The target is a BON domain-containing protein from the Terrabacteria group, and the sequence used here may be just one domain of it. The binder is an antibody Fv with a heavy and a light chain.

Target sequence: MYEIRLQGQLDQRWRDWFEGFTLAIESDGTTTLTGPVTDQAALHGLLRRIGDLGVTLISLNELHKEHKK

Starting design: VH: EVKLEESGGGLVQPGGSMKLSCVASGFTSDNYIYNWVRQSPEKGLEWVAEIYIFGEIKVTYYAESVKGRFTISSDKSKRSVYLQMNNLRAEDTGIYFCSLKFSMFLYWGQGTLVTVSS VL: QAVVTQESALTTSPGETVTLTCRSSTGDVADLLGVNWVQEKPDHLFTGLIGGFGKRIPGVPARFSGSLIGDKAALTITGAQTDDEAIYFCALREGDDKVFGGGTKLTVL

A model of the two together, with the target as the first chain:
């Protein structure tokens, strides 16, 4: 499981681009994506998609069964 | 002000090697993307390589025409991106640009000429 | 091998609306993810215009907009100006590659 924080608010129409991820728009104007990543190729594809959107990645964290930090 | 400066171009023989550098100044971000793009009269603009930098994570991609011959790398402390070019061919001739993308900003350098000729 | 096709040249006049198109040889442009537009002015001066999903890069004049028109990506200049005379390239994501079009030379007379 990975948690990804992005600068800015993603349009709700783009939820389908992050299939399998829970999208939360935070009150500070950031977006949090939470979801599974099966392997490194999937992670790299996700990061490339984020980069192609032109948004800033604030953080990328792997969650290890302790998902309330 | 963000500025990109490429260097390292010049004349090289087929089969030779060359390393290009791009120094970026005037930005503060832990998340950014460098690209190398080349321009030639025969092929126009051609993407060469990307490096995505996400904090401690680096992800690289290459155009099929340069895979195995070119290596993109970065040095965070020097705010630099490099393109190591090996086994150069005449078709690699062109003006090589670095570009930088962060926070929806997209900057291009002025280019450095690479000529591969015997 | 994917080929990205743009009009080779277009002519417009100050105040007119002009649309540049960008299509892929491998299929329809289904969305604007990974679609970029850049402007080239003399002495290889490149400026980014449109990033992902048709978003105008900050500082780019509002007369530039990116969209889908049918099966193609499009760049529209609403109210062209004489300093918009330039070469405009689109870039599309094709698998693991970025592929640039051949560029459209826009003349403003």
């Amino acid at each position: 499981m990975y948690e990804i924080r992005l600068q800015g608010q993603l349009d709700q129409r783009w939820r389908d681009w992050f299939e399998g991820f829970t999208l939360a728009i935070e009150s500070d104007g950031t977006t949090t994506l939470t979801g599974p990543v099966t392997d490194q190729a999937a992670l790299h594809g996700l990061l490339r998609r984020i980069g192609d959107l032109g948004v800033t990645l604030i953080s990328l964290n792997e969650l290890h069964k302790e998902h309330k930090k | 002000e963000v500025k990109l400066e490429e260097s390292g171009g010049g004349l090289v023989q087929p089969g030779g090697s060359m390393k290009l550098s791009c120094v970026a100044s005037g930005f503060t971000s832990d998340n950014y993307i460098y690209n190398w793009v080349r321009q030639s009269p025969e092929k126009g603009l051609e993407w060469v390589a990307e490096i995505y930098i996400f904090g401690e994570i680096k992800v690289t991609y290459y155009a099929e025409s340069v895979k195995g011959r070119f290596t993109i790398s970065s040095d965070k402390s020097k705010r630099s991106v490099y393109l190591q070019m090996n086994n150069l061919r005449a078709e690699d001739t062109g003006i090589y640009f670095c570009s930088l993308k962060f926070s929806m900003f997209l900057y291009w350098g002025q280019g450095t000429l690479v000529t591969v000729s015997s | 091998q994917a080929v990205v096709t743009q009009e080779s040249a277009l002519t417009t006049s100050p105040g007119e609306t002009v649309t540049l198109t960008c299509r892929s040889s491998t299929g329809d442009v289904a969305d604007l993810l990974g679609v970029n537009w850049v402007q080239e002015k003399p002495d290889h001066l490149f400026t980014g215009l449109i990033g992902g999903f048709g978003k105008r890069i900050p500082g780019v004049p509002a007369r530039f907009s990116g969209s889908l028109i049918g099966d193609k990506a499009a760049l529209t200049i609403t109210g062209a100006q004489t300093d918009d005379e330039a070469i405009y390239f689109c870039a599309l994501r094709e698998g693991d590659d970025k592929v640039f079009g051949g560029g459209t030379k826009l003349t403003v007379l």

The target's site comprises helical residues W14, W17, L43, H44 and L47 through L53, loop residues L10 and G54 through L57, and L60 on a strand. Antibody residues are numbered sequentially and labelled heavy or light; unlabelled residues are the target's.

Every structure and binding outcome here comes from prediction, with nothing measured. Each variant is compared with its parent, the best design so far. The first parent is the starting design, for which the model finds no reliable binding position.

## Variant 1: heavy V59I + light G52S

The calculation rates this variant about level with the parent, which is kept. The mutations add a methylene group in CDR-H2 and a small polar side chain in CDR-L2. Neither design docks convincingly, so there are no contacts to interpret.

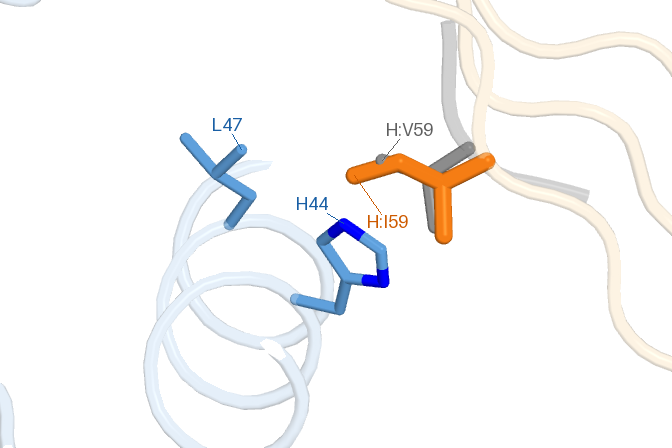
Heavy V59I is shown with the old side chain in gray, the new one in orange and target residues H44 and L47 in blue. Throughout, dashed lines are the polar contacts of just the one model drawn; some don't hold up in repeat predictions, and the text doesn't count them.

## Variant 2: heavy E50Q + light D31Q

This pair is disfavored by the calculation. Each mutation replaces a negative charge with a neutral amide, in CDR-H2 and CDR-L1 respectively. With the binding position still uncertain, contacts cannot explain the decline.

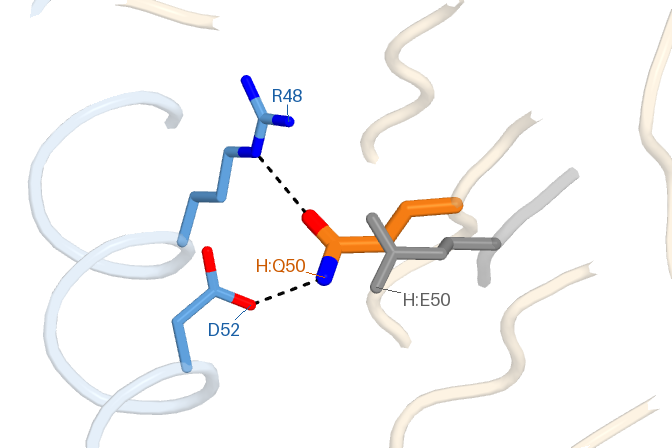
Heavy E50Q is shown with target residues R48 and D52.

## Variant 3: heavy Y52L + light F53M

The result is a far better predicted binder and becomes the parent. A defined complex now emerges: heavy L52 in CDR-H2 rests against R48, and light M53 in CDR-L2 against W17 and L53. Both mutations replace a rigid ring with a more flexible nonpolar side chain, which may fit the helical surface more easily. Their separate contributions are unknown.

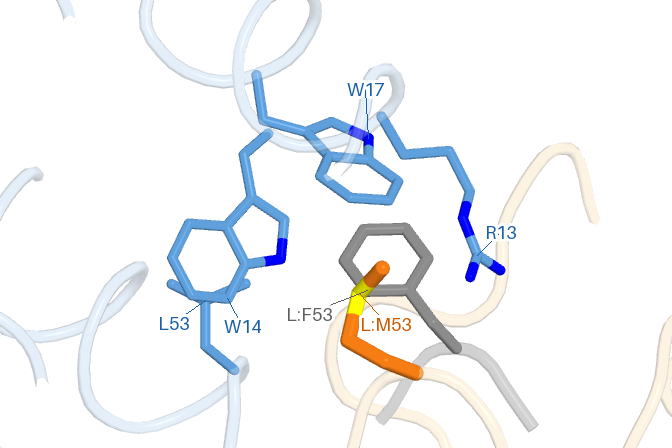
Light F53M is shown with target residues R13, W14, W17 and L53.

## Variant 4: heavy V59T + light G52I

The calculation strongly disfavors this variant, and it is dropped. In the parent, heavy V59 lies against H44 and light G52 grazes D52 and L53; afterward, no reliable docking remains. Threonine makes a nonpolar contact partly polar, while isoleucine adds bulk where there was no side chain. Either could be responsible.

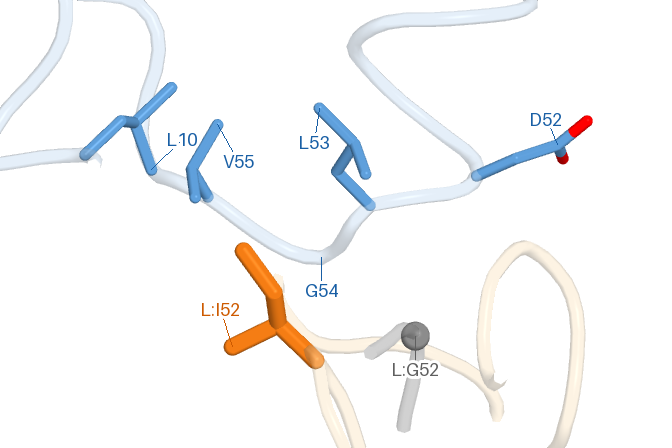
Light G52I is shown with target residues L10, D52, L53, G54 and V55.

## Variant 5: light L33N + light D96E

These mutations give a poorer predicted binder, so the parent stays. Light L33 in CDR-L1 spans W17, R49, D52 and L53. Asparagine picks up W14 but loses R49 and D52, and light M53 shifts from W17 to L10. In CDR-L3, light E96 keeps the backbone hydrogen bond to R48 but loses the aspartate's salt bridge. Charge alone seems insufficient there, with side-chain length also mattering.

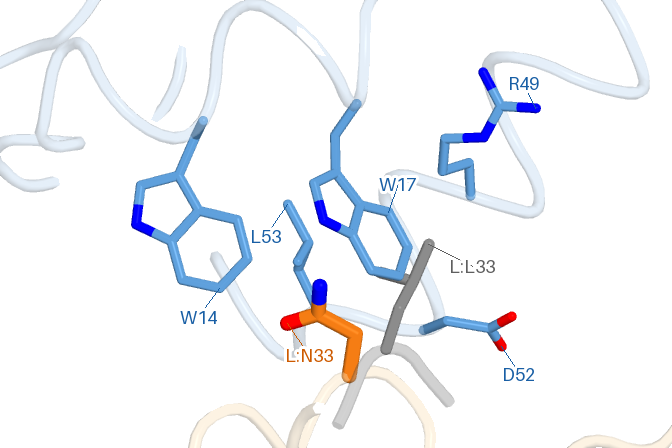
Light L33N is shown with target residues W14, W17, R49, D52 and L53.

## Variant 6: heavy S103G + light L33H

This combination is disfavored by the calculation. Heavy S103 in CDR-H3 sits against T56 and hydrogen-bonds to it, whereas glycine only brushes G54 through T56. Light H33 contacts W14 and hydrogen-bonds to W17, but gives up R49, D52 and L53, while light D31 and light M53 both lose W17. A new backbone hydrogen bond between heavy M104 and G54 apparently cannot compensate.

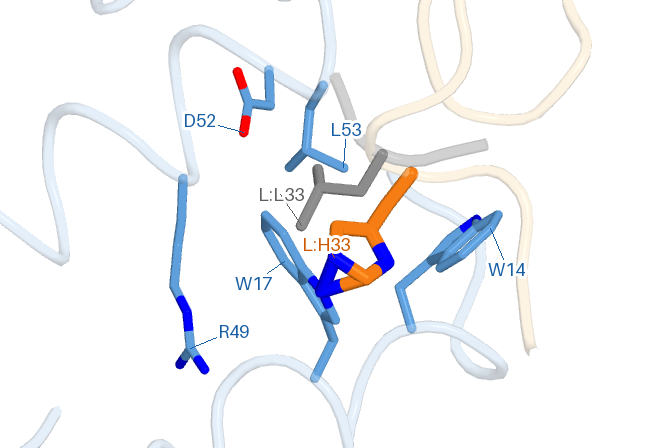
Light L33H is shown with target residues W14, W17, R49, D52 and L53.

## Variant 7: heavy S103Q + light R93Q

Here the variant is a far poorer predicted binder. In the parent, heavy S103 bonds to T56, and light R93 in CDR-L3 forms a salt bridge with D52 while lying against the similarly charged R48. With the glutamines, the model can no longer place the antibody reliably. Glutamine may be too long for the serine's spot, and it cannot replace the arginine's charge.

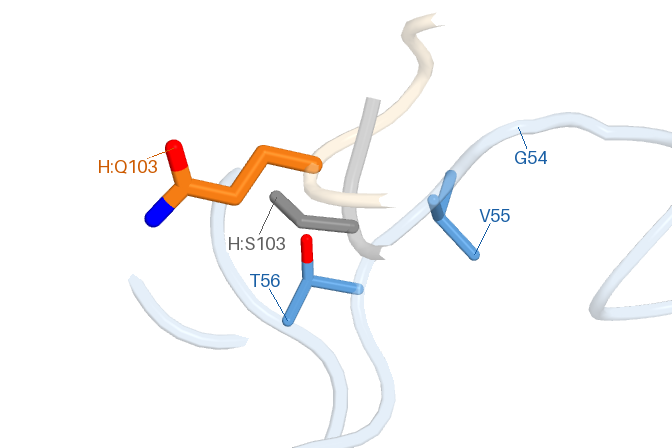
Heavy S103Q is shown with target residues G54, V55 and T56.

## Variant 8: heavy N31L + heavy Y34V

The calculation favors this pair, and both CDR-H1 mutations are carried forward. Heavy N31 touched L57 and hydrogen-bonded to its backbone. Leucine gives up that bond but contacts both I50 and L57, plausibly a better match for these nonpolar side chains. Heavy position 34 has no persistent target contact before or after, though it could act indirectly. Light M53 loses W17.

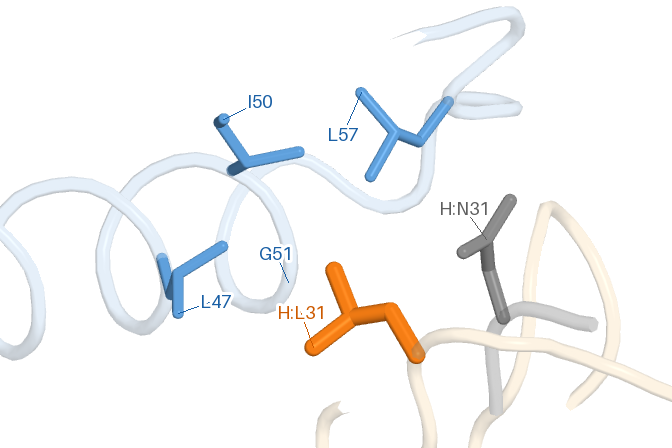
Heavy N31L is shown with target residues L47, I50, G51 and L57.

## Variant 9: heavy K101S + light G52S

This variant is strongly disfavored by the calculation and is discarded. Heavy K101 in CDR-H3 hydrogen-bonds to the backbone of D52, but the shorter serine merely skims G51 and D52. Light S52 now bonds to that backbone and rests on L53. Despite other gains, including a backbone hydrogen bond between heavy F102 and G54, heavy S103 loses its packing on T56 and light L33 loses L53. Those contacts may matter more than the new bonds.

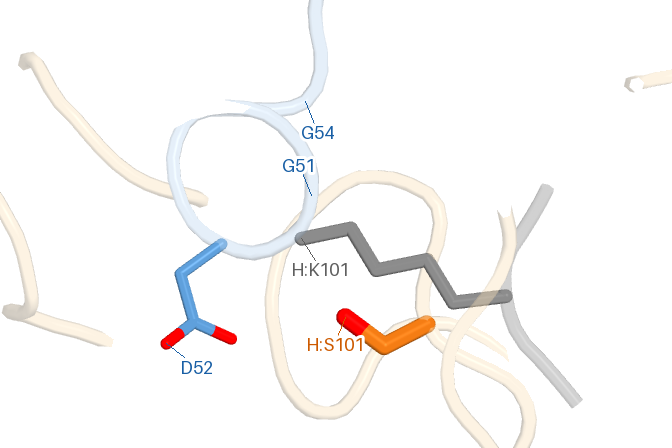
Heavy K101S is shown with target residues G51, D52 and G54.

## Variant 10: heavy F54N + light L33P

A far poorer predicted binder results. Heavy F54 in CDR-H2 covers L47, L57 and L60, and the small, polar asparagine abandons them for a faint contact with H44. Light P33 keeps W17 but loses L53. Other heavy-chain contacts rearrange, with gains at H44, L47 and R48 and losses at I50, G51 and T56. Uncovering the leucine patch is a likely cost, though proline may also distort CDR-L1.

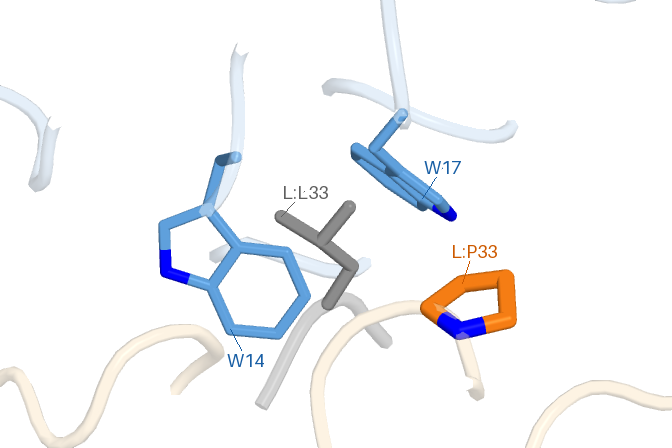
Light L33P is shown with target residues W14 and W17, with the old binder laid onto the new pose.

## Variant 11: heavy L52F + light D31S

The calculation disfavors these mutations. Heavy F52 touches L47 and R48 just as leucine did, and light S31 sits more closely against W17 than the aspartate did. These contacts do not explain the result, although a ring at heavy 52 may fit less comfortably than leucine.

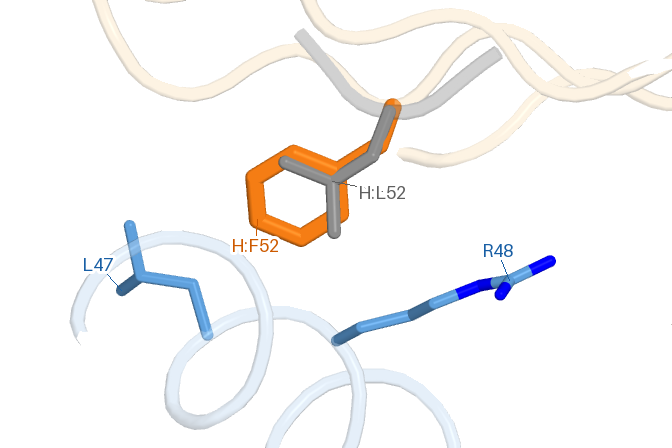
Heavy L52F is shown with target residues L47 and R48.

## Variant 12: heavy K101P + light R93E

This is a poorer predicted binder than the parent. Heavy P101 touches D52 but cannot donate the lysine's hydrogen bond. The charge reversal at light 93 loses the contact with R48 and turns the salt bridge with D52 into a likely repulsion. The antibody shifts, bringing heavy E50 near D52 and light K98 near R48, both like-charge pairings. Packing on T56 by heavy S103 and on L53 by light L33 also disappears.

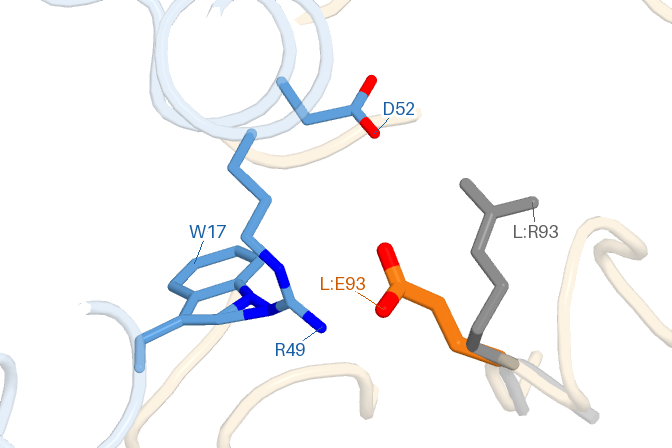
Light R93E is shown with target residues W17, R49 and D52, with the old binder laid onto the new pose.

## Variant 13: light G51T + light G52L

Replacing these glycines is disfavored by the calculation. Light G51, in the framework, only grazes D52, and light G52 grazes L53. Threonine stays marginal, while leucine reaches W14, D52 and L53. Light K98 gains a salt bridge with D52 and heavy M104 a backbone bond with G54, but heavy E50 approaches the like-charged D52 and light L33 loses L53. The added bulk may disturb the surrounding fit.

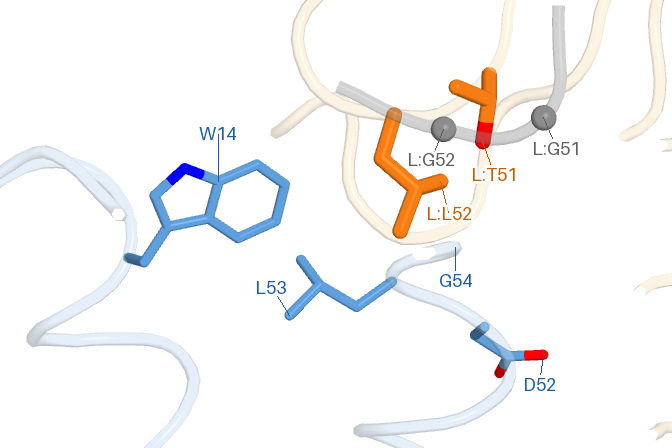
Light G52L and light G51T are shown with target residues W14, D52, L53 and G54.

## Variant 14: heavy F54Y + heavy G55K

This variant is a better predicted binder and replaces the parent. In CDR-H2, tyrosine preserves the phenylalanine's contacts with L47, L57 and L60, while heavy 55 makes no lasting target contact as glycine or lysine. Elsewhere, light M53 regains W17. The contacts reveal little about the cause, and neither mutation can take the credit alone.

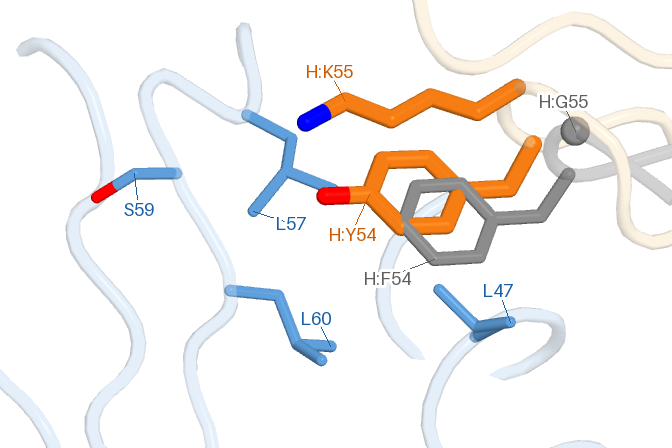
Heavy F54Y and heavy G55K are shown with target residues L47, L57, S59 and L60.

## Variant 15: heavy Y54L + light L32I

The calculation strongly disfavors this pair. Heavy L54 retains L47 and L57 but misses L60, suggesting that spanning the patch takes a ring. In CDR-L1, light I32 loses the leucine's faint contact with W17. Light M53 also loses W17, light D31 loses its hydrogen bond there, and light L33 loses R49. Hydrogen bonds from heavy K101 and heavy M104 to the target's backbone do not appear to offset this.

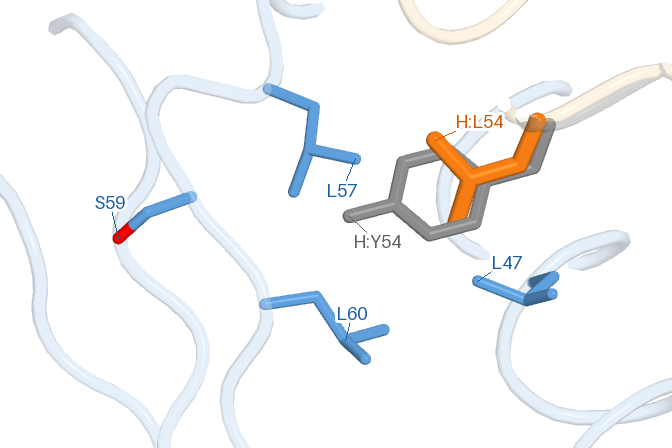
Heavy Y54L is shown with target residues L47, L57, S59 and L60.

## The resulting design

Variant 14 is the best overall, carrying heavy N31L + Y34V + Y52L + F54Y + G55K and light F53M. It is a far better predicted binder than the starting design, with a moderately confident modelled interface.

Final design: VH: EVKLEESGGGLVQPGGSMKLSCVASGFTSDLYIVNWVRQSPEKGLEWVAEILIYKEIKVTYYAESVKGRFTISSDKSKRSVYLQMNNLRAEDTGIYFCSLKFSMFLYWGQGTLVTVSS VL: QAVVTQESALTTSPGETVTLTCRSSTGDVADLLGVNWVQEKPDHLFTGLIGGMGKRIPGVPARFSGSLIGDKAALTITGAQTDDEAIYFCALREGDDKVFGGGTKLTVL

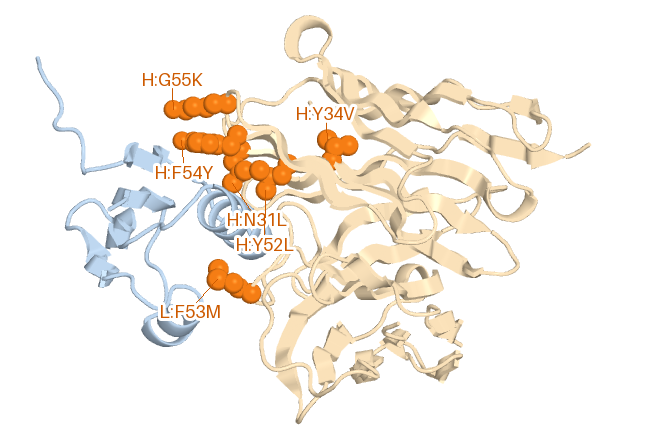
The whole final complex is shown with the target in pale blue, the binder in pale orange and the side chains that differ from the start as orange spheres.

## What the predictions favor

Because mutations were tested in pairs, preferences at single positions are inferences. On the heavy chain, the predictions favor nonpolar coverage: an aromatic ring at 54 across L47, L57 and L60, leucine at 31 against I50 and L57, and leucine at 52 against L47 and R48. Heavy I33 on G51, heavy V59 on H44 and heavy Y61 on R48 extend this surface. On the light chain, leucine at 33 and methionine at 53 cover W17 and L53, with the methionine also reaching W14.

The favored polar contacts pair R48 with the acidic heavy E50 and light D96, and D52 with the basic light R93. Heavy S103 hydrogen-bonds to T56, and light D31 to W17.

The predictions argue against losing the ring at heavy 54, putting polar residues or proline at light 33, removing the positive charge at light 93 or heavy 101, resizing heavy S103, and adding bulk at light 51 and 52. New hydrogen bonds generally seem a poor trade when they cost the nonpolar contacts around W17 and L53.